# Tuning a minibinder against a YwqK family antitoxin

The target was a YwqK family antitoxin from a Bacteroidota toxin-antitoxin system, possibly just one domain of it. Its site consisted mainly of strands and loops, with aromatic and aliphatic side chains set among charged ones.

Target sequence: MTRVHLLLLFLIAALPAKSQNQLDEKGLKTGHWKMEYPNGKTLYEATFMEGKPVGEMIRYYENGTVRARMMFDTTLDRSYTHLYYENGKSAAEGWYLEKKKDSVWTYYSQFDGSVRIREPYEKGLLHGKVSLYYSSGAISEEVSWENQIKKGDWTQYYNTGNVRLSGQYIDDQLHGPYKVFYPDGTLKVTGDYIHNKSNGTWSFYDESGDEVYTLEYLSGQPVDQEKYDQWVQDSFANYKIIVEPESIQQQ

Starting binder, 65 residues with two helices: MLTIDELEKLLRALESIATSLFFDDDDADDGENIQEIAFFLREYIIFLREQADDMEAYAELVRGR

Computed backbone of the complex, before any changes:
């Protein structure tokens, strides 16, 4: 073995053992970190600088599939996060800013991978229009939020794109005009709410467009209790349980 | 049984708790576990909304205020 071989072996042996899970002189996480479940499978992998994650952090389910991928931009105190179901399909994605949800978060179906919900956040609070989708990709519902409180328009749609329902929120309560439509777009119900309580005239229509019933409400209470009771009875008559009087009578 | 509105309030509470725990090294596992419950709850709420669409006619006919 030559002097060059001995020097190379000494240099290799003198290299610091590259280790993970280290702390810096201040006791803060530094370098590559790999943490494990009790069964020895990886819980997360990340890189730290002065105790803060930098670049990508990957967190895992106990079965070894990816649970979360977070891309940290430490300069701006933000991270773009992808969350996954245990079956490996996307579950959600969006920004954290200053450790709070920010901008639009997207949520996916675990069954077919379609987008189901989009939620706009500002400083960790719902702010703007939350959108829900049918598996077809057609919009199914829009709800307006302001600082975590429902405020503004509320609209539901049939899978065809026709409006099914429209209403208004103020302070998480139904307030103002309220309409329900048949699938062909003809009016089915119209009325008003005041603080989640029916108020004024509520009108009910059939698919031909004919008004078939009206009810008057004052602060959620029917003005004419007998008319209300009759409307309830008429509504239940459409579900009547058929008792066969002829079979009973023949006995 | 909880209404869709009550389940939605529960969902918002779970999401808030999960987010606060994600960024604590000691509690990140708890945050992830709560987030998984929140994902299940989101799917359950979607399922209920899809069923309610088929039965909305009856709900409107018998809805009392």
């Amino acid at each position: 073995m030559t002097r060059v071989h001995l020097l190379l072996l000494f240099l290799i042996a003198a290299l610091p053992a590259k280790s993970q899970n280290q702390l810096d002189e201040k006791g803060l996480k530094t370098g590559h970190w790999k943490m494990e479940y009790p069964n020895g499978k990886t819980l997360y992998e990340a890189t730290f600088m002065e105790g803060k994650p930098v670049g990508e952090m990957i967190r895992y389910y106990e079965n070894g599939t990816v649970r979360a991928r977070m891309m940290f931009d430490t300069t701006l105190d933000r991270s773009y996060t992808h969350l996954y179901y245990e079956n490996g399909k996307s579950a959600a994605e969006g920004w954290y800013l200053e450790k709070k949800k920010d901008s639009v978060w997207t949520y996916y179906s675990q069954f077919d991978g379609s987008v189901r919900i989009r939620e706009p956040y500002e400083k960790g609070l719902l702010h703007g229009k939350v959108s829900l989708y049918y598996s077809s990709g057609a919009i199914s519902e829009e709800v307006s939020w302001e600082n975590q409180i429902k405020k503004g328009d509320w609209t539901q749609y049939y899978n065809t794109g026709n409006v099914r329902l429209s209403g208004q929120y103020i302070d998480d309560q139904l307030h103002g005009p309220y309409k329900v439509f048949y699938p062909d777009g003809t009016l089915k119900v119209t009325g008003d709410y005041i603080h989640n309580k029916s108020n004024g005239t509520w009108s009910f229509y059939d698919e031909s467009g004919d008004e078939v019933y009206t009810l008057e409400y004052l602060s959620g209470q029917p003005v004419d209790q007998e008319k209300y009771d009759q409307w309830v009875q008429d509504s239940f008559a459409n579900y009547k349980i058929i008792v066969e009087p002829e079979s009973i009578q023949q006995q | 049984m909880l209404t869709i509105d009550e389940l939605e309030k529960l969902l918002r509470a779970l999401e808030s708790i999960a987010t606060s725990l994600f960024f604590d090294d000691d509690d990140a596992d708890d945050g992830e576990n709560i987030q998984e419950i929140a994902f299940f709850l989101r799917e359950y709420i979607i399922f209920l909304r899809e069923q309610a669409d088929d039965m909305e006619a009856y709900a409107e006919l018998v809805r009392g205020r």

Every structure and binding outcome here was computed, and none was measured. Each mutant was built from and compared with the baseline, the best design up to that point. Substituted residues belong to the binder, and their contact partners to the target.

## 1. Glu60 to Tyr, Gly64 to His

Predicted affinity was essentially unchanged. Neither position, one in the second helix and one in the tail, engaged the target consistently before or after. The binder shifted, and its Glu56 lost a salt bridge to target Arg164. The starting design remained the baseline.

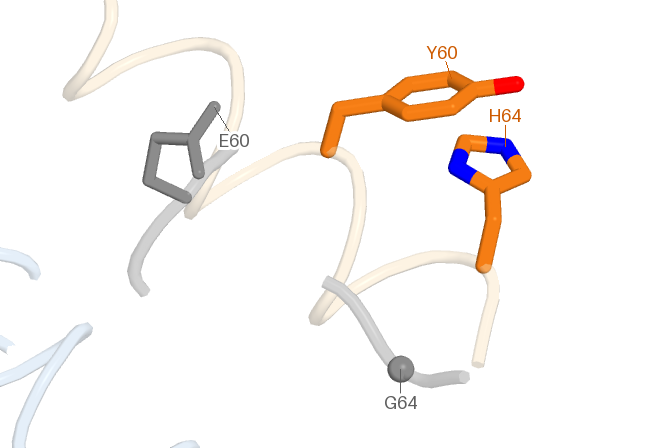
Glu60 to Tyr and Gly64 to His, with the old binder overlaid on the new pose: old side chains are gray, new ones orange, and target residues, blue elsewhere, too distant to draw. Dashes in these pictures mark polar contacts in a single prediction; the text goes by what most predictions agree on, which may be fewer bonds.

## 2. Phe23 to Glu, Tyr58 to Glu

The modelled interface deteriorated severely. Phe23, in the loop between the helices, had rested against target Met70, Tyr96 and Lys99, while Tyr58 had no regular partner. The mutant could not be placed reliably. A charge probably suited that largely nonpolar patch poorly, although Glu58 may also have contributed.

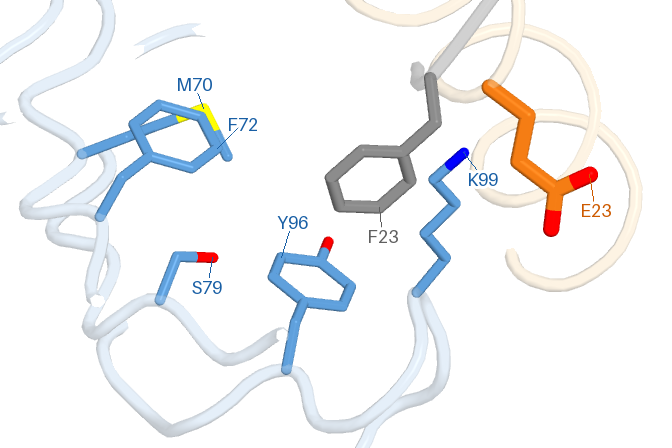
Phe23 to Glu, overlaid on the earlier pose beside target Met70, Tyr96 and Lys99.

## 3. Glu60 to Arg

This charge reversal left the modelled interaction about as strong as before. Arginine, like glutamate, found no lasting partner. Binder Asp29 merely moved its salt bridge from target Arg59 to Arg67.

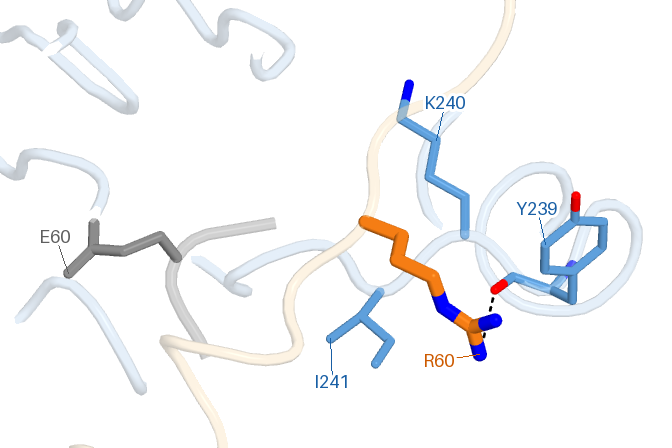
Glu60 to Arg, overlaid in the new pose near target Tyr239, Lys240 and Ile241.

## 4. Glu32 to Tyr, Gln35 to Met

Predicted affinity held roughly level. Early in the second helix, Tyr32 gave up salt bridges to target Arg59 and Arg67 but still lay against both, adding Ala68 and Leu83. Met35 only grazed Leu83, where glutamine had packed, and binder Glu15 lost its bridge to target Lys101. Gains and losses may have cancelled.

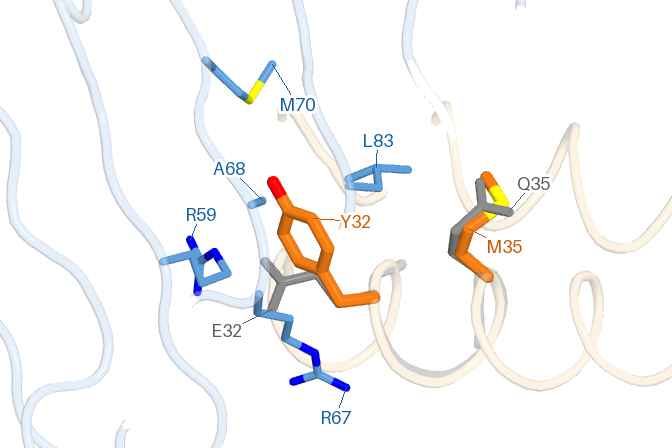
Glu32 to Tyr and Gln35 to Met beside target Arg59, Arg67, Ala68 and Leu83.

## 5. Glu8 to Tyr, Phe39 to Trp

The pair was predicted to destabilize the complex. In the first helix, Tyr8 traded a salt bridge with target Lys150 for a glancing contact with Leu132. Midway along the second, Trp39 kept target Leu83, Tyr85 and Ala91 and gained Tyr84, but lost Ala92 and Tyr107. Either the missing charge or the bulkier ring could have been responsible.

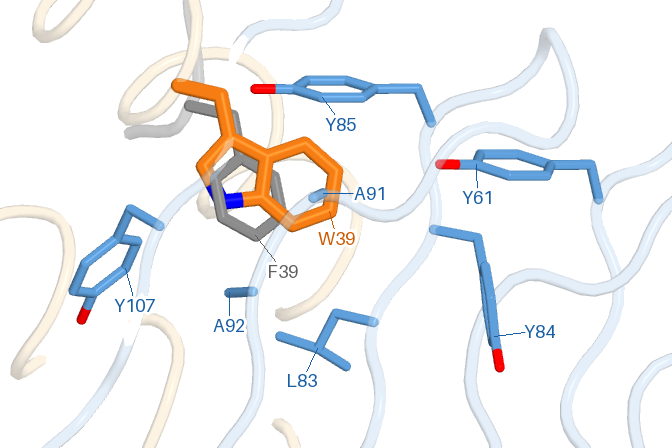
Phe39 to Trp among target Leu83, Tyr85, Ala91, Ala92 and Tyr107.

## 6. Asp53 to Ser

The modelled interaction hardly changed in strength. Asp53, in the second helix, had formed a salt bridge with target Arg164, which serine scarcely reached in the shifted pose. That bridge therefore seemed dispensable.

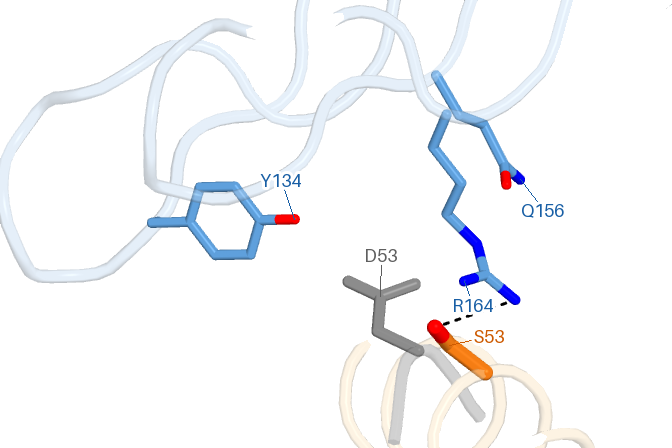
Asp53 to Ser near target Tyr134, Gln156 and Arg164.

## 7. Phe23 to Val, Arg65 to His

Predicted affinity was far lower, and no trustworthy binding arrangement emerged. Terminal Arg65 had made no persistent contact. Valine is hydrophobic but may have been too short to span target Met70, Tyr96 and Lys99, though its effect was not isolated.

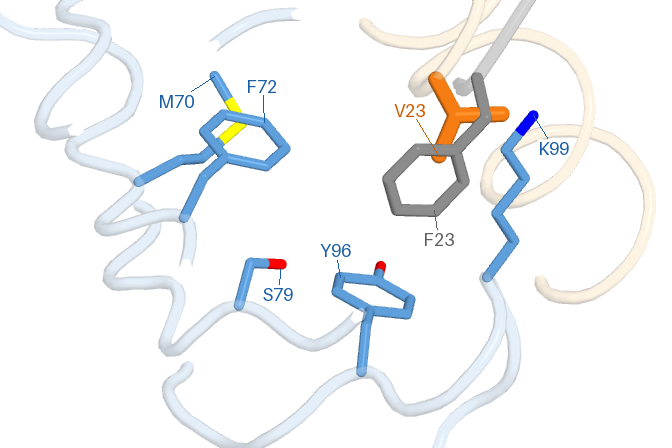
Phe23 to Val beside target Met70, Tyr96 and Lys99.

## 8. Asp53 to Glu

The longer acid made little difference to predicted affinity. It still leaned on target Arg164 but lost the salt bridge, again suggesting that this charge pair contributed little.

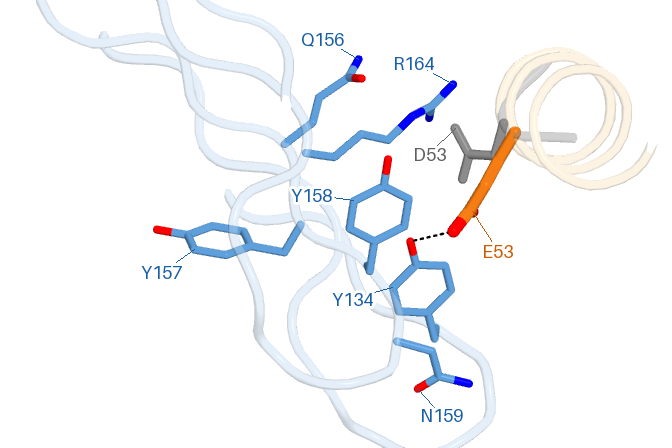
Asp53 to Glu near target Tyr134, Gln156 and Arg164.

## 9. Phe23 to Tyr

With one added hydroxyl, the modelled interaction got much weaker. Tyrosine kept target Met70 and Lys99, reached Phe72 and hydrogen-bonded to Ser79, but lost Tyr96. Binder Asp29 also lost its bridge to target Arg59. Accommodating the polar group probably displaced the ring, at a cost the hydrogen bond could not repay.

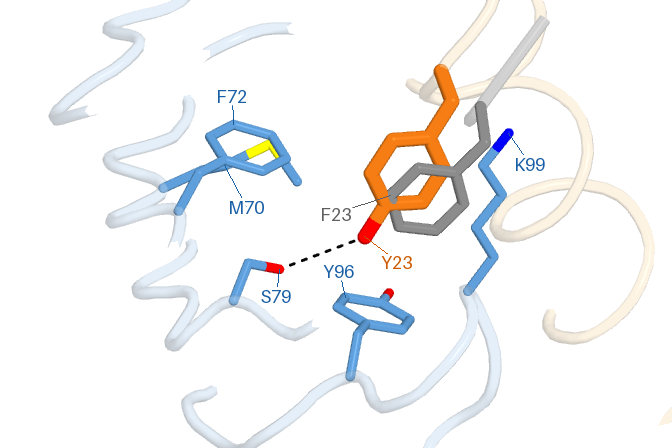
Phe23 to Tyr among target Met70, Phe72, Ser79, Tyr96 and Lys99.

## 10. Glu32 to Leu

The modelled interface improved, making this mutant the baseline. Leucine surrendered the salt bridges to target Arg59 and Arg67, yet stayed against both and added Ala68. Arginine has a nonpolar stem, and covering it may have been worth more than charge pairs competing with water. Tyrosine had brought no net gain here, but it was bulkier and came with Met35.

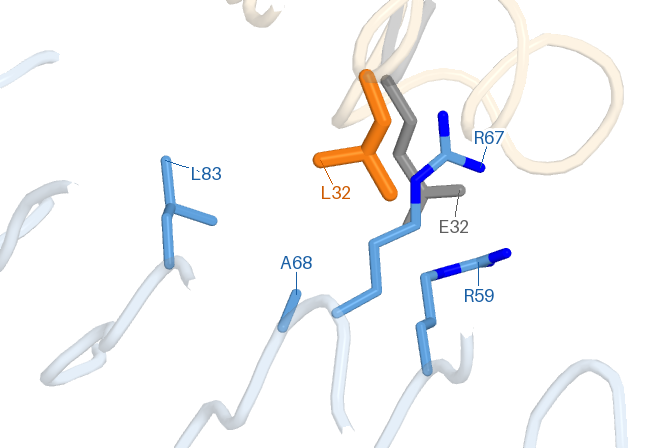
Glu32 to Leu beside target Arg59, Arg67, Ala68 and Leu83.

## 11. Glu60 to Arg, Arg63 to Phe

Predicted affinity roughly matched that of the Leu32 baseline, which was retained. In that baseline, Glu60 sat near the like-charged target Glu207, and Arg63 lay against Lys240. The binder moved, bringing Arg60 onto target Leu174 and Tyr193, while Phe63 only brushed Tyr228. This end apparently tolerated several arrangements.

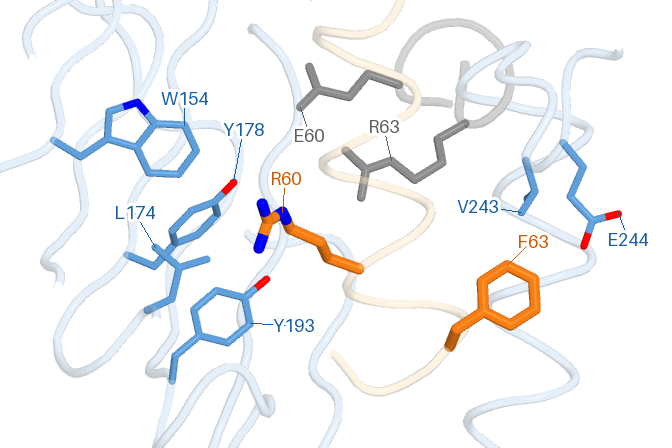
Glu60 to Arg and Arg63 to Phe, overlaid in the new pose near target Trp154, Leu174 and Tyr193.

## 12. Thr19 to Glu, Ile46 to Leu

Together these were predicted to stabilize the complex, and both joined Leu32 in the baseline. Glu19, in the first helix, kept target Tyr96 and added packing against Lys101, whose positive charge may have suited it. Leu46, in the second, kept target Arg116 and reached the hydrophobic Leu132. Binder Glu43 also gained a hydrogen bond to the backbone of target Gln110. Neither substitution could be credited separately.

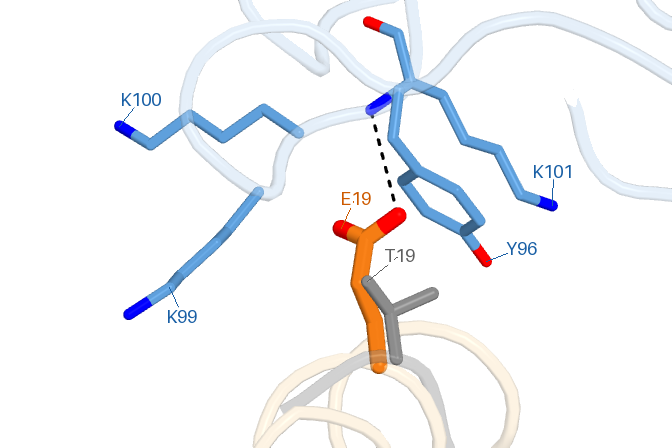
Thr19 to Glu beside target Tyr96, Lys99, Lys100 and Lys101.

## 13. Ile4 to Ser, Phe23 to Ser

A steep drop in predicted affinity followed. Neither serine held on to the target, and binder Glu19 slipped off target Tyr96. Ile4 had only skimmed Gln249, so losing the ring against Met70, Tyr96 and Lys99 was the likelier cause.

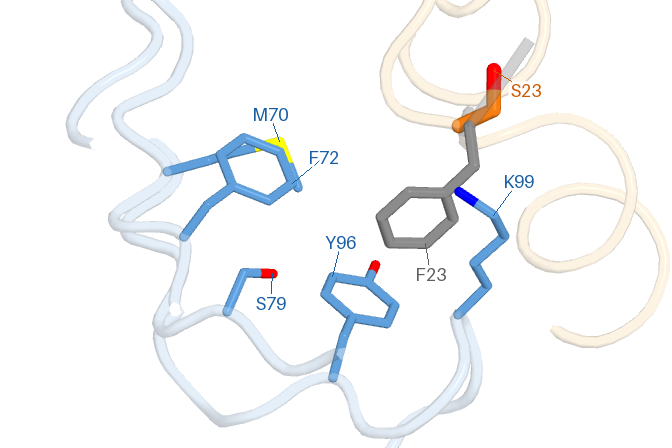
Phe23 to Ser near target Met70, Tyr96 and Lys99.

## 14. Gln35 to Glu, Glu60 to Arg

The modelled interaction got weaker. Glu35 replaced a faint contact with target Leu83 by a salt bridge to Lys101. Arg60 exchanged a bridge to target Lys188 for one to Glu207 and lay against Tyr182. However, the pose moved: binder Glu15 lost its bridge to Lys101, and binder Glu19 left target Tyr96. The new pairs may have formed at the expense of existing contacts.

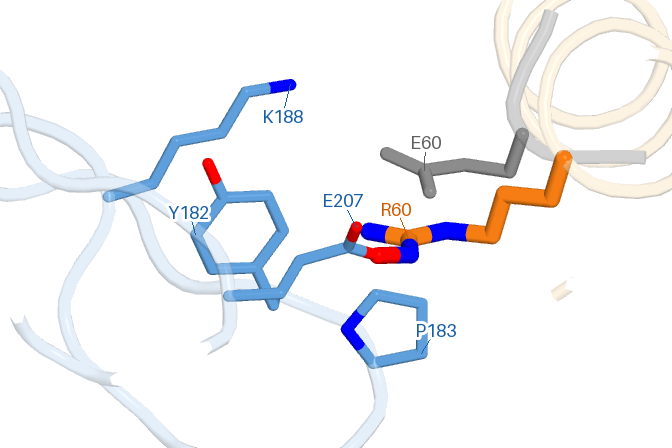
Glu60 to Arg near target Tyr182, Lys188 and Glu207.

## 15. Glu36 to Met, Glu43 to Phe

These second-helix substitutions were predicted to destabilize the complex greatly. Met36 touched target Tyr85 but forfeited a hydrogen bond to Tyr61 and a salt bridge to Arg67. Phe43 left the target's Gln110 backbone and Phe111 for Tyr107, Tyr108, Ser109 and Arg116. As the binder shifted, its Phe23 lost target Met70 and its Phe39 lost Tyr85. One or both glutamates probably helped align the binder.

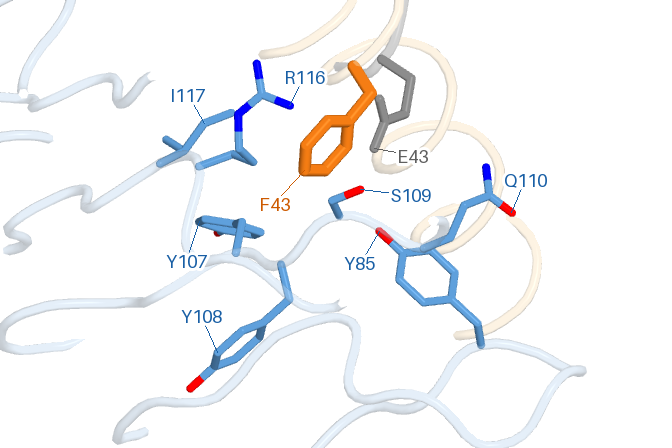
Glu43 to Phe among target Tyr107, Tyr108, Ser109, Gln110 and Arg116.

## The final design and the target's preferences

The best design was mutant 12, carrying Thr19 to Glu, Glu32 to Leu and Ile46 to Leu. Its predicted affinity was far higher than the starting binder's, and its interface was modelled with confidence.

Final sequence: MLTIDELEKLLRALESIAESLFFDDDDADDGLNIQEIAFFLREYILFLREQADDMEAYAELVRGR

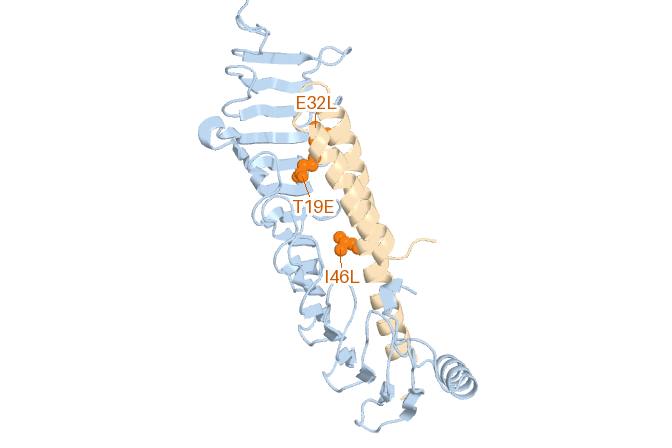
The final complex, with the target pale blue, the binder pale orange and the substituted side chains as orange spheres.

Above all, the predictions favored phenylalanine at binder position 23, against target Met70, Tyr96 and Lys99. They also favored leucine at 32 beside target Arg67, and Glu19 together with Leu46. Paired substitutions gave less direct support for keeping Phe39 on the target's patch around Ala91, Glu8 by Lys150, and the hydrogen-bonding Glu36 and Glu43. Binder position 53 accepted serine or either acid, and no mutant altering the C-terminal end brought a gain.

The models argued against replacing Phe23, even with tyrosine, against making both 36 and 43 hydrophobic, and against adding salt bridges that displaced established contacts.